The target was an aminotransferase class I/II-fold pyridoxal phosphate-dependent enzyme from Lactobacillales, possibly just one domain of it.

Target sequence: MDAQYIKRRDYMYKQLTEMGFECSQPMGAFYIFAKIPPFLDQDDNKLIYQLANEAKVAVTAGSNFGNKGGEGYLRFSYATSIEQIKEGMDRLAEFCKKEQNNA

Starting nanobody, numbered sequentially along the chain: QVQLVESGGGLVQPRGSLRLSCAASGFTFSDYAMSWYRQAPGKEREMVSTIGSIYGITNYSDSVKGRFTISRDNAKNTVYLHMNSLKPEDTAVYYCNAQFPYETPWGQGTQVTVSS

Structure prediction before any mutation:
């Protein structure tokens, strides 16, 4: 994994853990697999639609990977520009802050 | 040489209270989200609570929500877990952790035992 992907990965990992996502240690893939924090909808398929509509953030549901371990997880790609990652993380953080205040 | 030192555990009666502390060193404490986990005998380690450093977001498992409060003091490089209304099922070794993207540093833990 080259230095640009490591920087993007580490930035995204930090942001997600700051929001309360429980992230697995990255193993050289182009995504982070993250357990949904308890204050968000635990139905990953519903949550991705909510994120798209309310936060304008496109994320993949963990259950789409076919094994039982995927439910209640999201997959975040860091194979995009750092600018797009920063914008996505800012939108997600605002969404998380709103949802925590409503819980 | 990241170090995390948990303290404040002990034997307590049901409905009692304890405050756990975690002293952190070897990294820039204020840059990282911190968490508490616990592990009961024969069970997997489970998340109890998390606290961020940027957005003011705190997080609790359903089993402890409303009873436990996480806090941090960045000047002291310390994260706390205030535990109220303790139950026998809270009996476990409690660990704090910093959320690193490569390796999860673990301390020795502190034993909490709630008598039945």
């Amino acid at each position: 994994m080259d230095a640009q992907y490591i920087k993007r990965r580490d930035y995204m990992y930090k942001q997600l853990t700051e929001m309360g996502f429980e992230c697995s240690q990255p193993m050289g893939a182009f995504y982070i697999f993250a357990k949904i924090p308890p204050f968000l909808d635990q139905d990953d398929n519903k949550l991705i639609y909510q994120l798209a509509n309310e936060a304008k953030v496109a994320v993949t549901a963990g259950s789409n990977f076919g094994n039982k371990g995927g439910e209640g997880y999201l997959r975040f790609s860091y194979a995009t520009s750092i600018e797009q990652i920063k914008e996505g993380m800012d939108r997600l953080a605002e969404f998380c802050k709103k949802e925590q205040n409503n819980a | 040489q990241v170090q995390l030192v948990e303290s404040g555990g002990g034997l307590v009666q049901p409905r009692g209270s304890l405050r756990l502390s975690c002293a952190a060193s070897g990294f820039t404490f204020s840059d990282y989200a911190m968490s508490w986990y616990r592990q009961a005998p024969g069970k997997e380690r489970e998340m109890v609570s998390t606290i961020g450093s940027i957005y003011g977001i705190t997080n609790y498992s359903d089993s402890v929500k409303g009873r436990f409060t996480i806090s941090r003091d960045n000047a002291k490089n310390t994260v706390y877990l205030h535990m109220n209304s303790l139950k026998p099922e809270d009996t476990a070794v409690y660990y704090c952790n910093a959320q690193f993207p490569y390796e999860t540093p673990w301390g020795q833990g502190t034993q909490v035992t709630v008598s039945s």

Nothing was measured in a lab; every structure and outcome here was predicted by computer.

The first mutant was P101L, in the nanobody's CDR3, where the proline packed against D10 and Y13 on a target helix. Predicted binding deteriorated relative to the parent, the best design so far. The leucine mutant had no reliable pose, so its contacts could not be read. Proline restricts the backbone as well as offering a compact packing surface, and either property may have mattered.

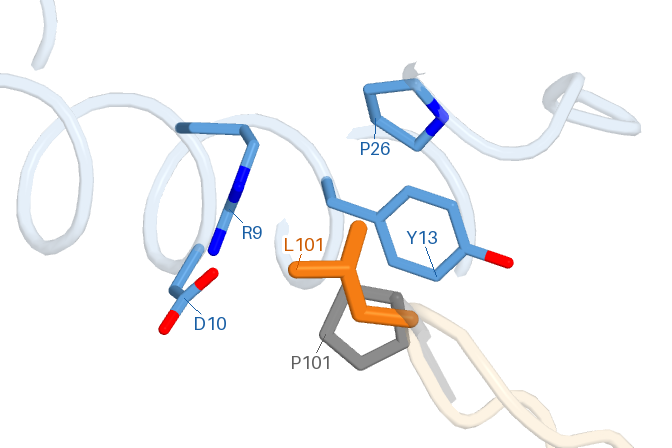
P101L near target R9, D10, Y13 and P26, with the old side chain gray, the new one orange and target residues blue. Throughout, dashed lines are the polar contacts of just the one model drawn; the description keeps to bonds found in a majority of the models.

A33V changed a CDR1 alanine that lay against target T17 and E18 and made a backbone hydrogen bond to E18. With valine there, affinity was predicted to fall. The packing persisted and binder S53 gained a hydrogen bond to target K14, but the backbone bond at position 33 disappeared. The larger side chain probably crowded a close approach to the helix.

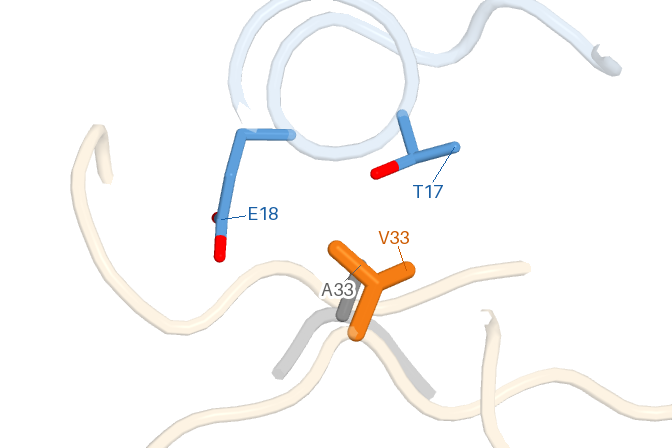
A33V beside target T17 and E18.

P101Q put a polar side chain in place of the proline resting on target D10 and Y13. The modelled grip loosened, again without a trustworthy pose. Since both a greasy and a polar replacement had lost ground, I suspect the ring's shape or rigidity was what counted.

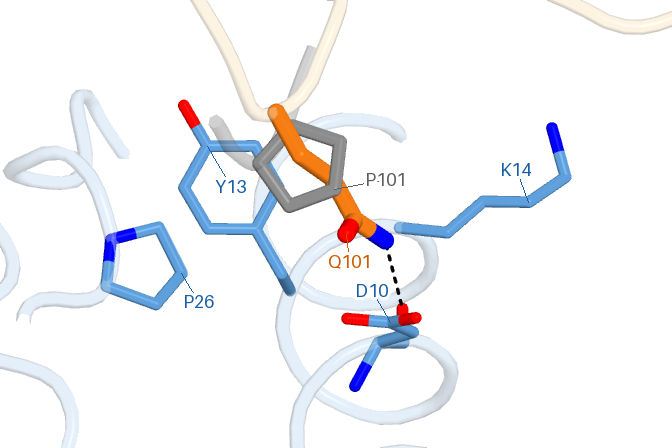
P101Q with target D10, Y13, K14 and P26.

Y55N replaced a CDR2 tyrosine that hydrogen-bonded to target Q15 and packed against E18, M19, A93 and K97. Computed binding deteriorated sharply, and the nanobody could not be placed with confidence. Asparagine can form hydrogen bonds, but it probably lacked the reach and broad face needed to span these helical residues.

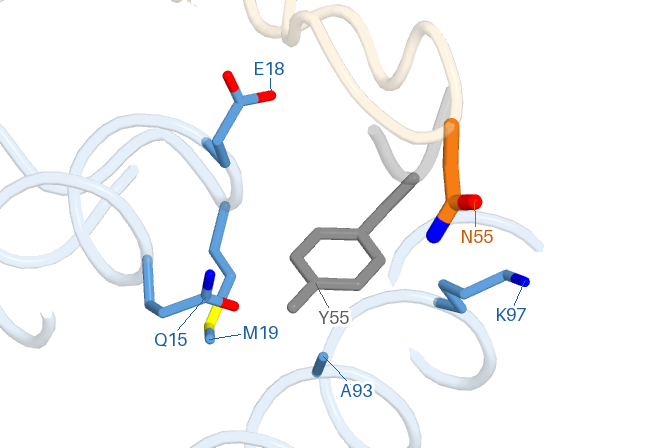
Y55N laid onto the parent's pose, with target Q15, E18, M19, A93 and K97.

Y55D put an acid in place of that same ring, with its bond to target Q15 and its broad packing. Affinity was expected to fall steeply, and no dependable pose emerged. A negative charge near target E18 may have been unwelcome, but neutral asparagine had also fared very poorly, so loss of the ring was the simpler explanation.

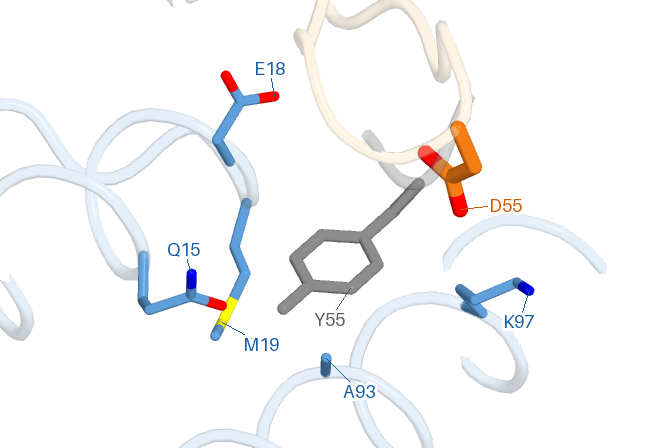
Y55D superimposed on the parent's pose, among target Q15, E18, M19, A93 and K97.

Y32F removed the hydroxyl from a CDR1 tyrosine that only grazed target K14 and E18. The predicted grip neither tightened nor loosened appreciably. Phenylalanine made the same glancing contact, suggesting that the hydroxyl contributed little. Binder Y102 picked up hydrogen bonds to target R9 and D10 and packed on D10, to no net benefit, and the parent was kept.

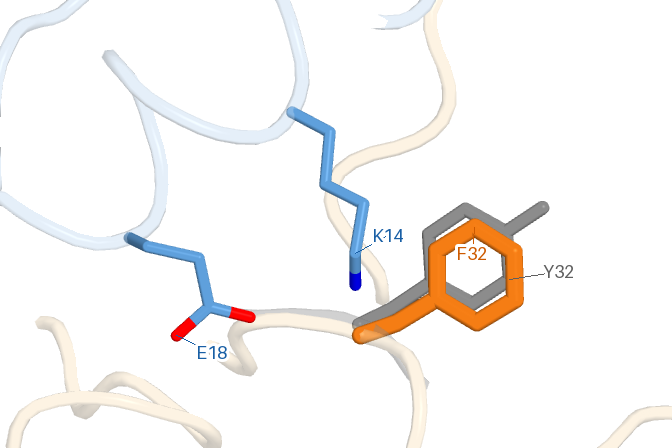
Y32F next to target K14 and E18.

S53Y enlarged a CDR2 serine that hydrogen-bonded to target E18 through both backbone and side chain. Predicted binding was far poorer than the parent's, and the pose was uncertain. A tyrosine ring may simply have been too big for a place where the loop ran so close to the target.

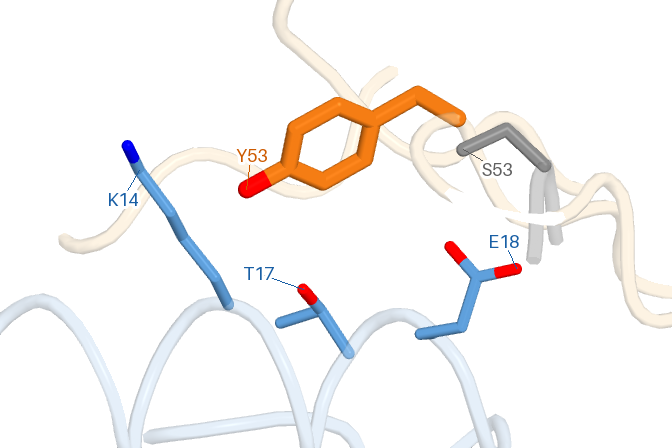
S53Y with target K14, T17 and E18.

T50V swapped hydroxyl for methyl on a CDR2 threonine that just brushed target G20. In the model, affinity fell. Valine brushed target T17 instead, while binder M47 gained packing on target E22, binder Y37 lost its hydrogen bond to E22, and binder A33 came off T17. These scattered shifts hinted at a small resettling of the nanobody, but did not clearly explain the loss.

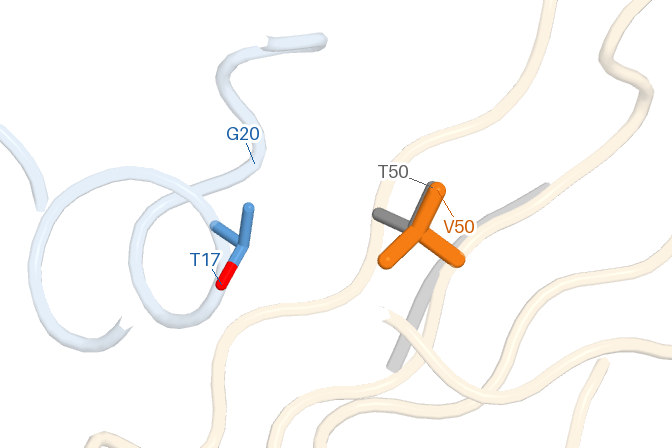
T50V near target T17 and G20.

Y32W put a larger ring where the tyrosine had skimmed target K14 and E18. The computed grip tightened, and this mutant became the parent. Tryptophan packed properly against K14, plausibly because its broad indole reached the lysine's long aliphatic stem where the smaller rings fell short. Meanwhile binder A33 left target T17, binder N59 left target P38, and binder Y37 lost its bond to target E22, so those contacts appeared dispensable.

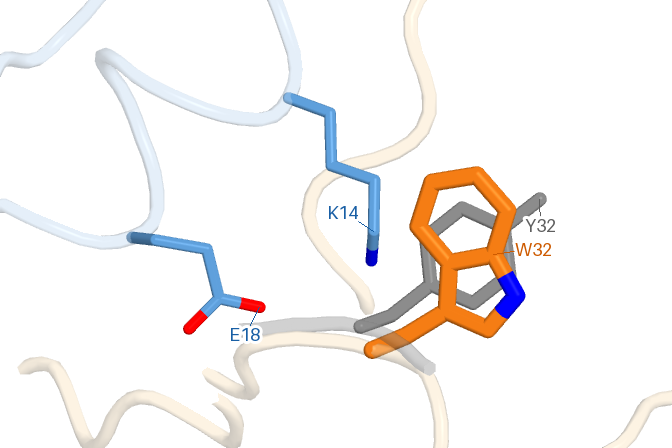
Y32W alongside target K14 and E18.

S53V, made on the W32 parent, replaced the serine whose backbone and hydroxyl both bonded to target E18. Predicted binding improved, and the change was carried forward. Valine kept the backbone bond but gave up the side-chain one, and binder A33 no longer packed on E18. The contacts did not explain the gain, though a compact, branched residue might have steadied the loop without the crowding suspected for tyrosine.

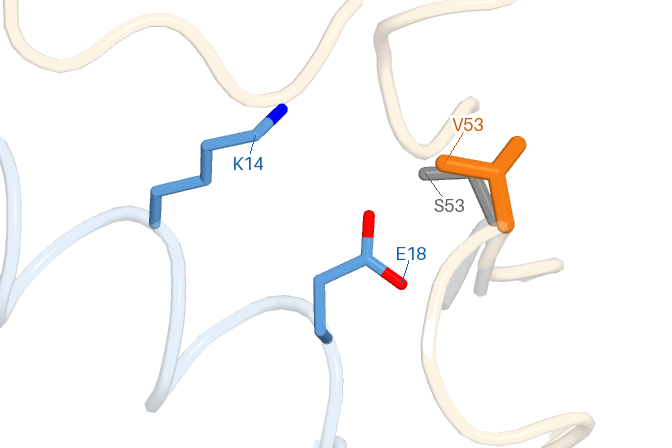
S53V beside target K14 and E18.

Q99E turned a CDR3 glutamine that packed on target T17 into an acid of nearly identical shape. Affinity was predicted to plunge, and no convincing pose remained. Charge was the likely culprit: partly burying a carboxylate is costly, especially against a helix that already carries D10 and E18.

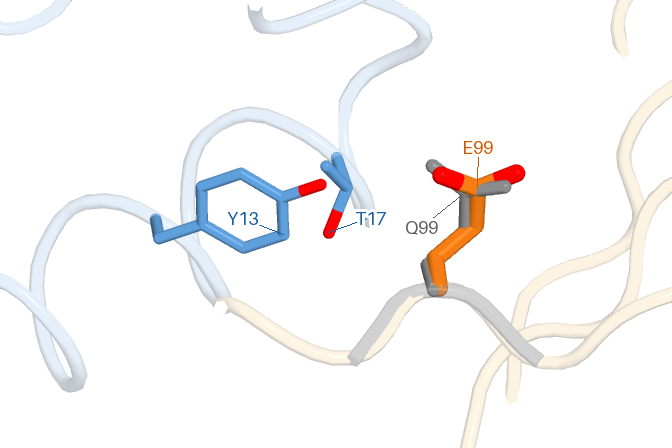
Q99E laid onto the parent's pose, with target Y13 and T17.

A33L lengthened the CDR1 alanine, whose side chain by now made only marginal contact with target E18. The modelled grip loosened. Leucine did pack on E18, but binder I57 lost its contact with target K97. As with valine, extra bulk here seemed to disturb the fit more than it added to it.

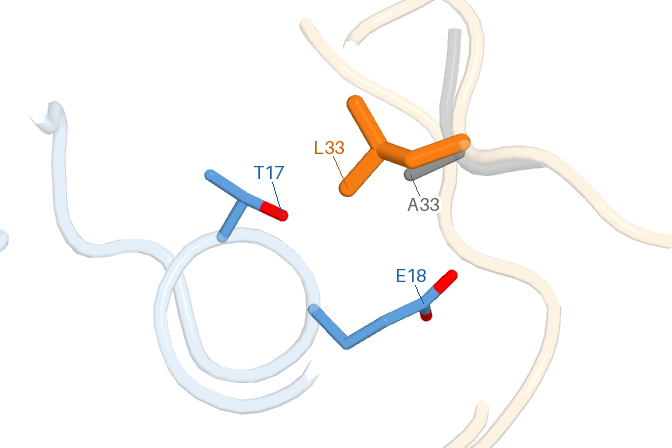
A33L against target T17 and E18.

G52T added a side chain to a CDR2 glycine that hardly touched target E18. Computed binding dropped far below the parent's. Threonine packed on E18 and hydrogen-bonded to its backbone, while binder I57 again came away from target K97. The new contacts looked attractive, but the loop may have needed glycine's small size or conformational freedom to sit properly.

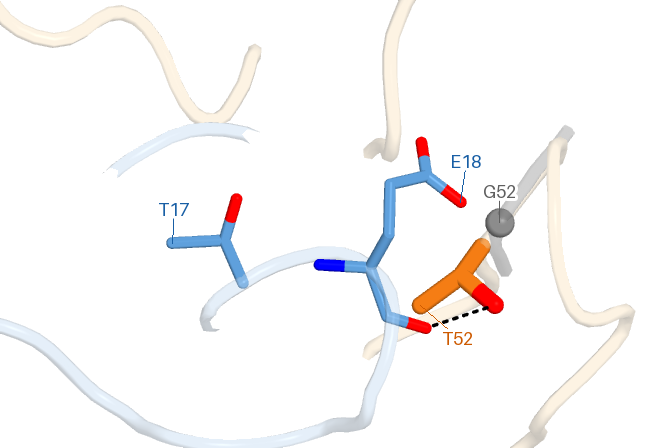
G52T with target T17 and E18.

W32K replaced the tryptophan lying on target K14 with a lysine. The expected affinity fell steeply. The new side chain lost the K14 packing and only glanced off target E18. Tyrosine and phenylalanine had also made little contact here, but lysine additionally gave up the ring and brought a positive charge near K14, which may have deepened the loss.

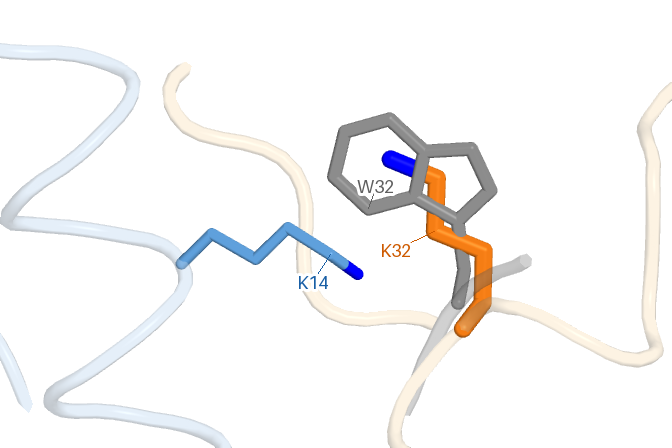
W32K near target K14.

N59V changed a CDR2 asparagine that hydrogen-bonded to the backbone of target G20. The predicted grip tightened, and the mutant took over as parent. Valine traded that bond for packing against G20 and F39, both in target loops. A small hydrophobic group probably suited the neighboring phenylalanine better than an amide, which has to shed water to bind.

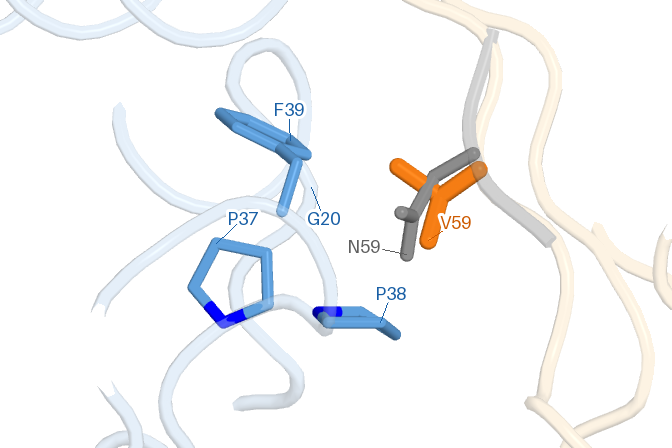
N59V with target G20, P37, P38 and F39.

F100L replaced a CDR3 phenylalanine whose backbone hydrogen-bonded to target Y13 and Q25. Computed binding held about steady, and the parent was retained. Leucine kept the bond to Y13 but not to Q25. Elsewhere, binder I54 and Y55 gained packing on target K14 and Q15 respectively, while binder I57 and V59 lost it on target Q100 and G20. This position seemed to work mainly through its main chain, leaving the ring replaceable.

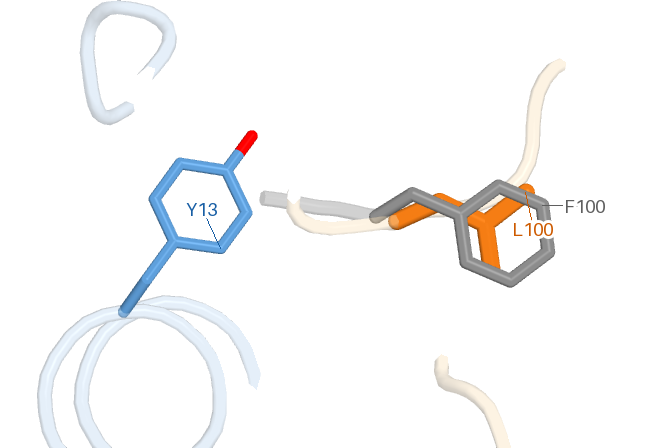
F100L beside target Y13.

The best design combined Y32W, S53V and N59V. It was predicted to bind far better than the starting nanobody, with a confidently modelled interface.

Final sequence: QVQLVESGGGLVQPRGSLRLSCAASGFTFSDWAMSWYRQAPGKEREMVSTIGVIYGITVYSDSVKGRFTISRDNAKNTVYLHMNSLKPEDTAVYYCNAQFPYETPWGQGTQVTVSS

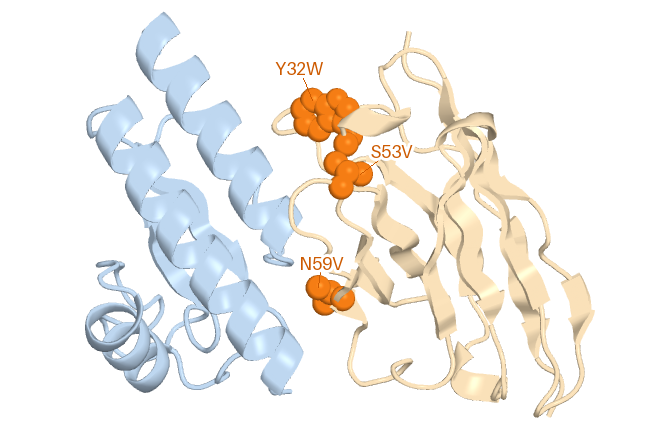
The final complex, with the target pale blue, the binder pale orange and side chains that differ from the start as orange spheres.

Taken together, the predictions favored a binder that hugged the target helix running from D10 to M19. Target E18 was the hub, held by backbone hydrogen bonds from binder A33, V53 and I54, while the backbones of binder D31, T58 and F100 bonded to target K14, Q100 and Y13 respectively. Among side chains, the predictions favored tyrosine at binder position 55, reaching target Q15, E18, M19, A93 and K97; tryptophan at 32, against target K14; and valine at 59, against target G20 and F39. Binder I57 added packing on target M19, F39, K97 and Q100, though it was never varied.

Close to the helix, the models preferred compact residues on the binder: alanine at 33, glycine at 52, valine at 53 and proline at 101. They also preferred threonine to valine at 50 and neutral glutamine at 99, and accepted either phenylalanine or leucine at 100. They argued against extra bulk at 33 or 52, a large ring at 53, a short polar residue at 55, a positive charge at 32 and a negative one at 99.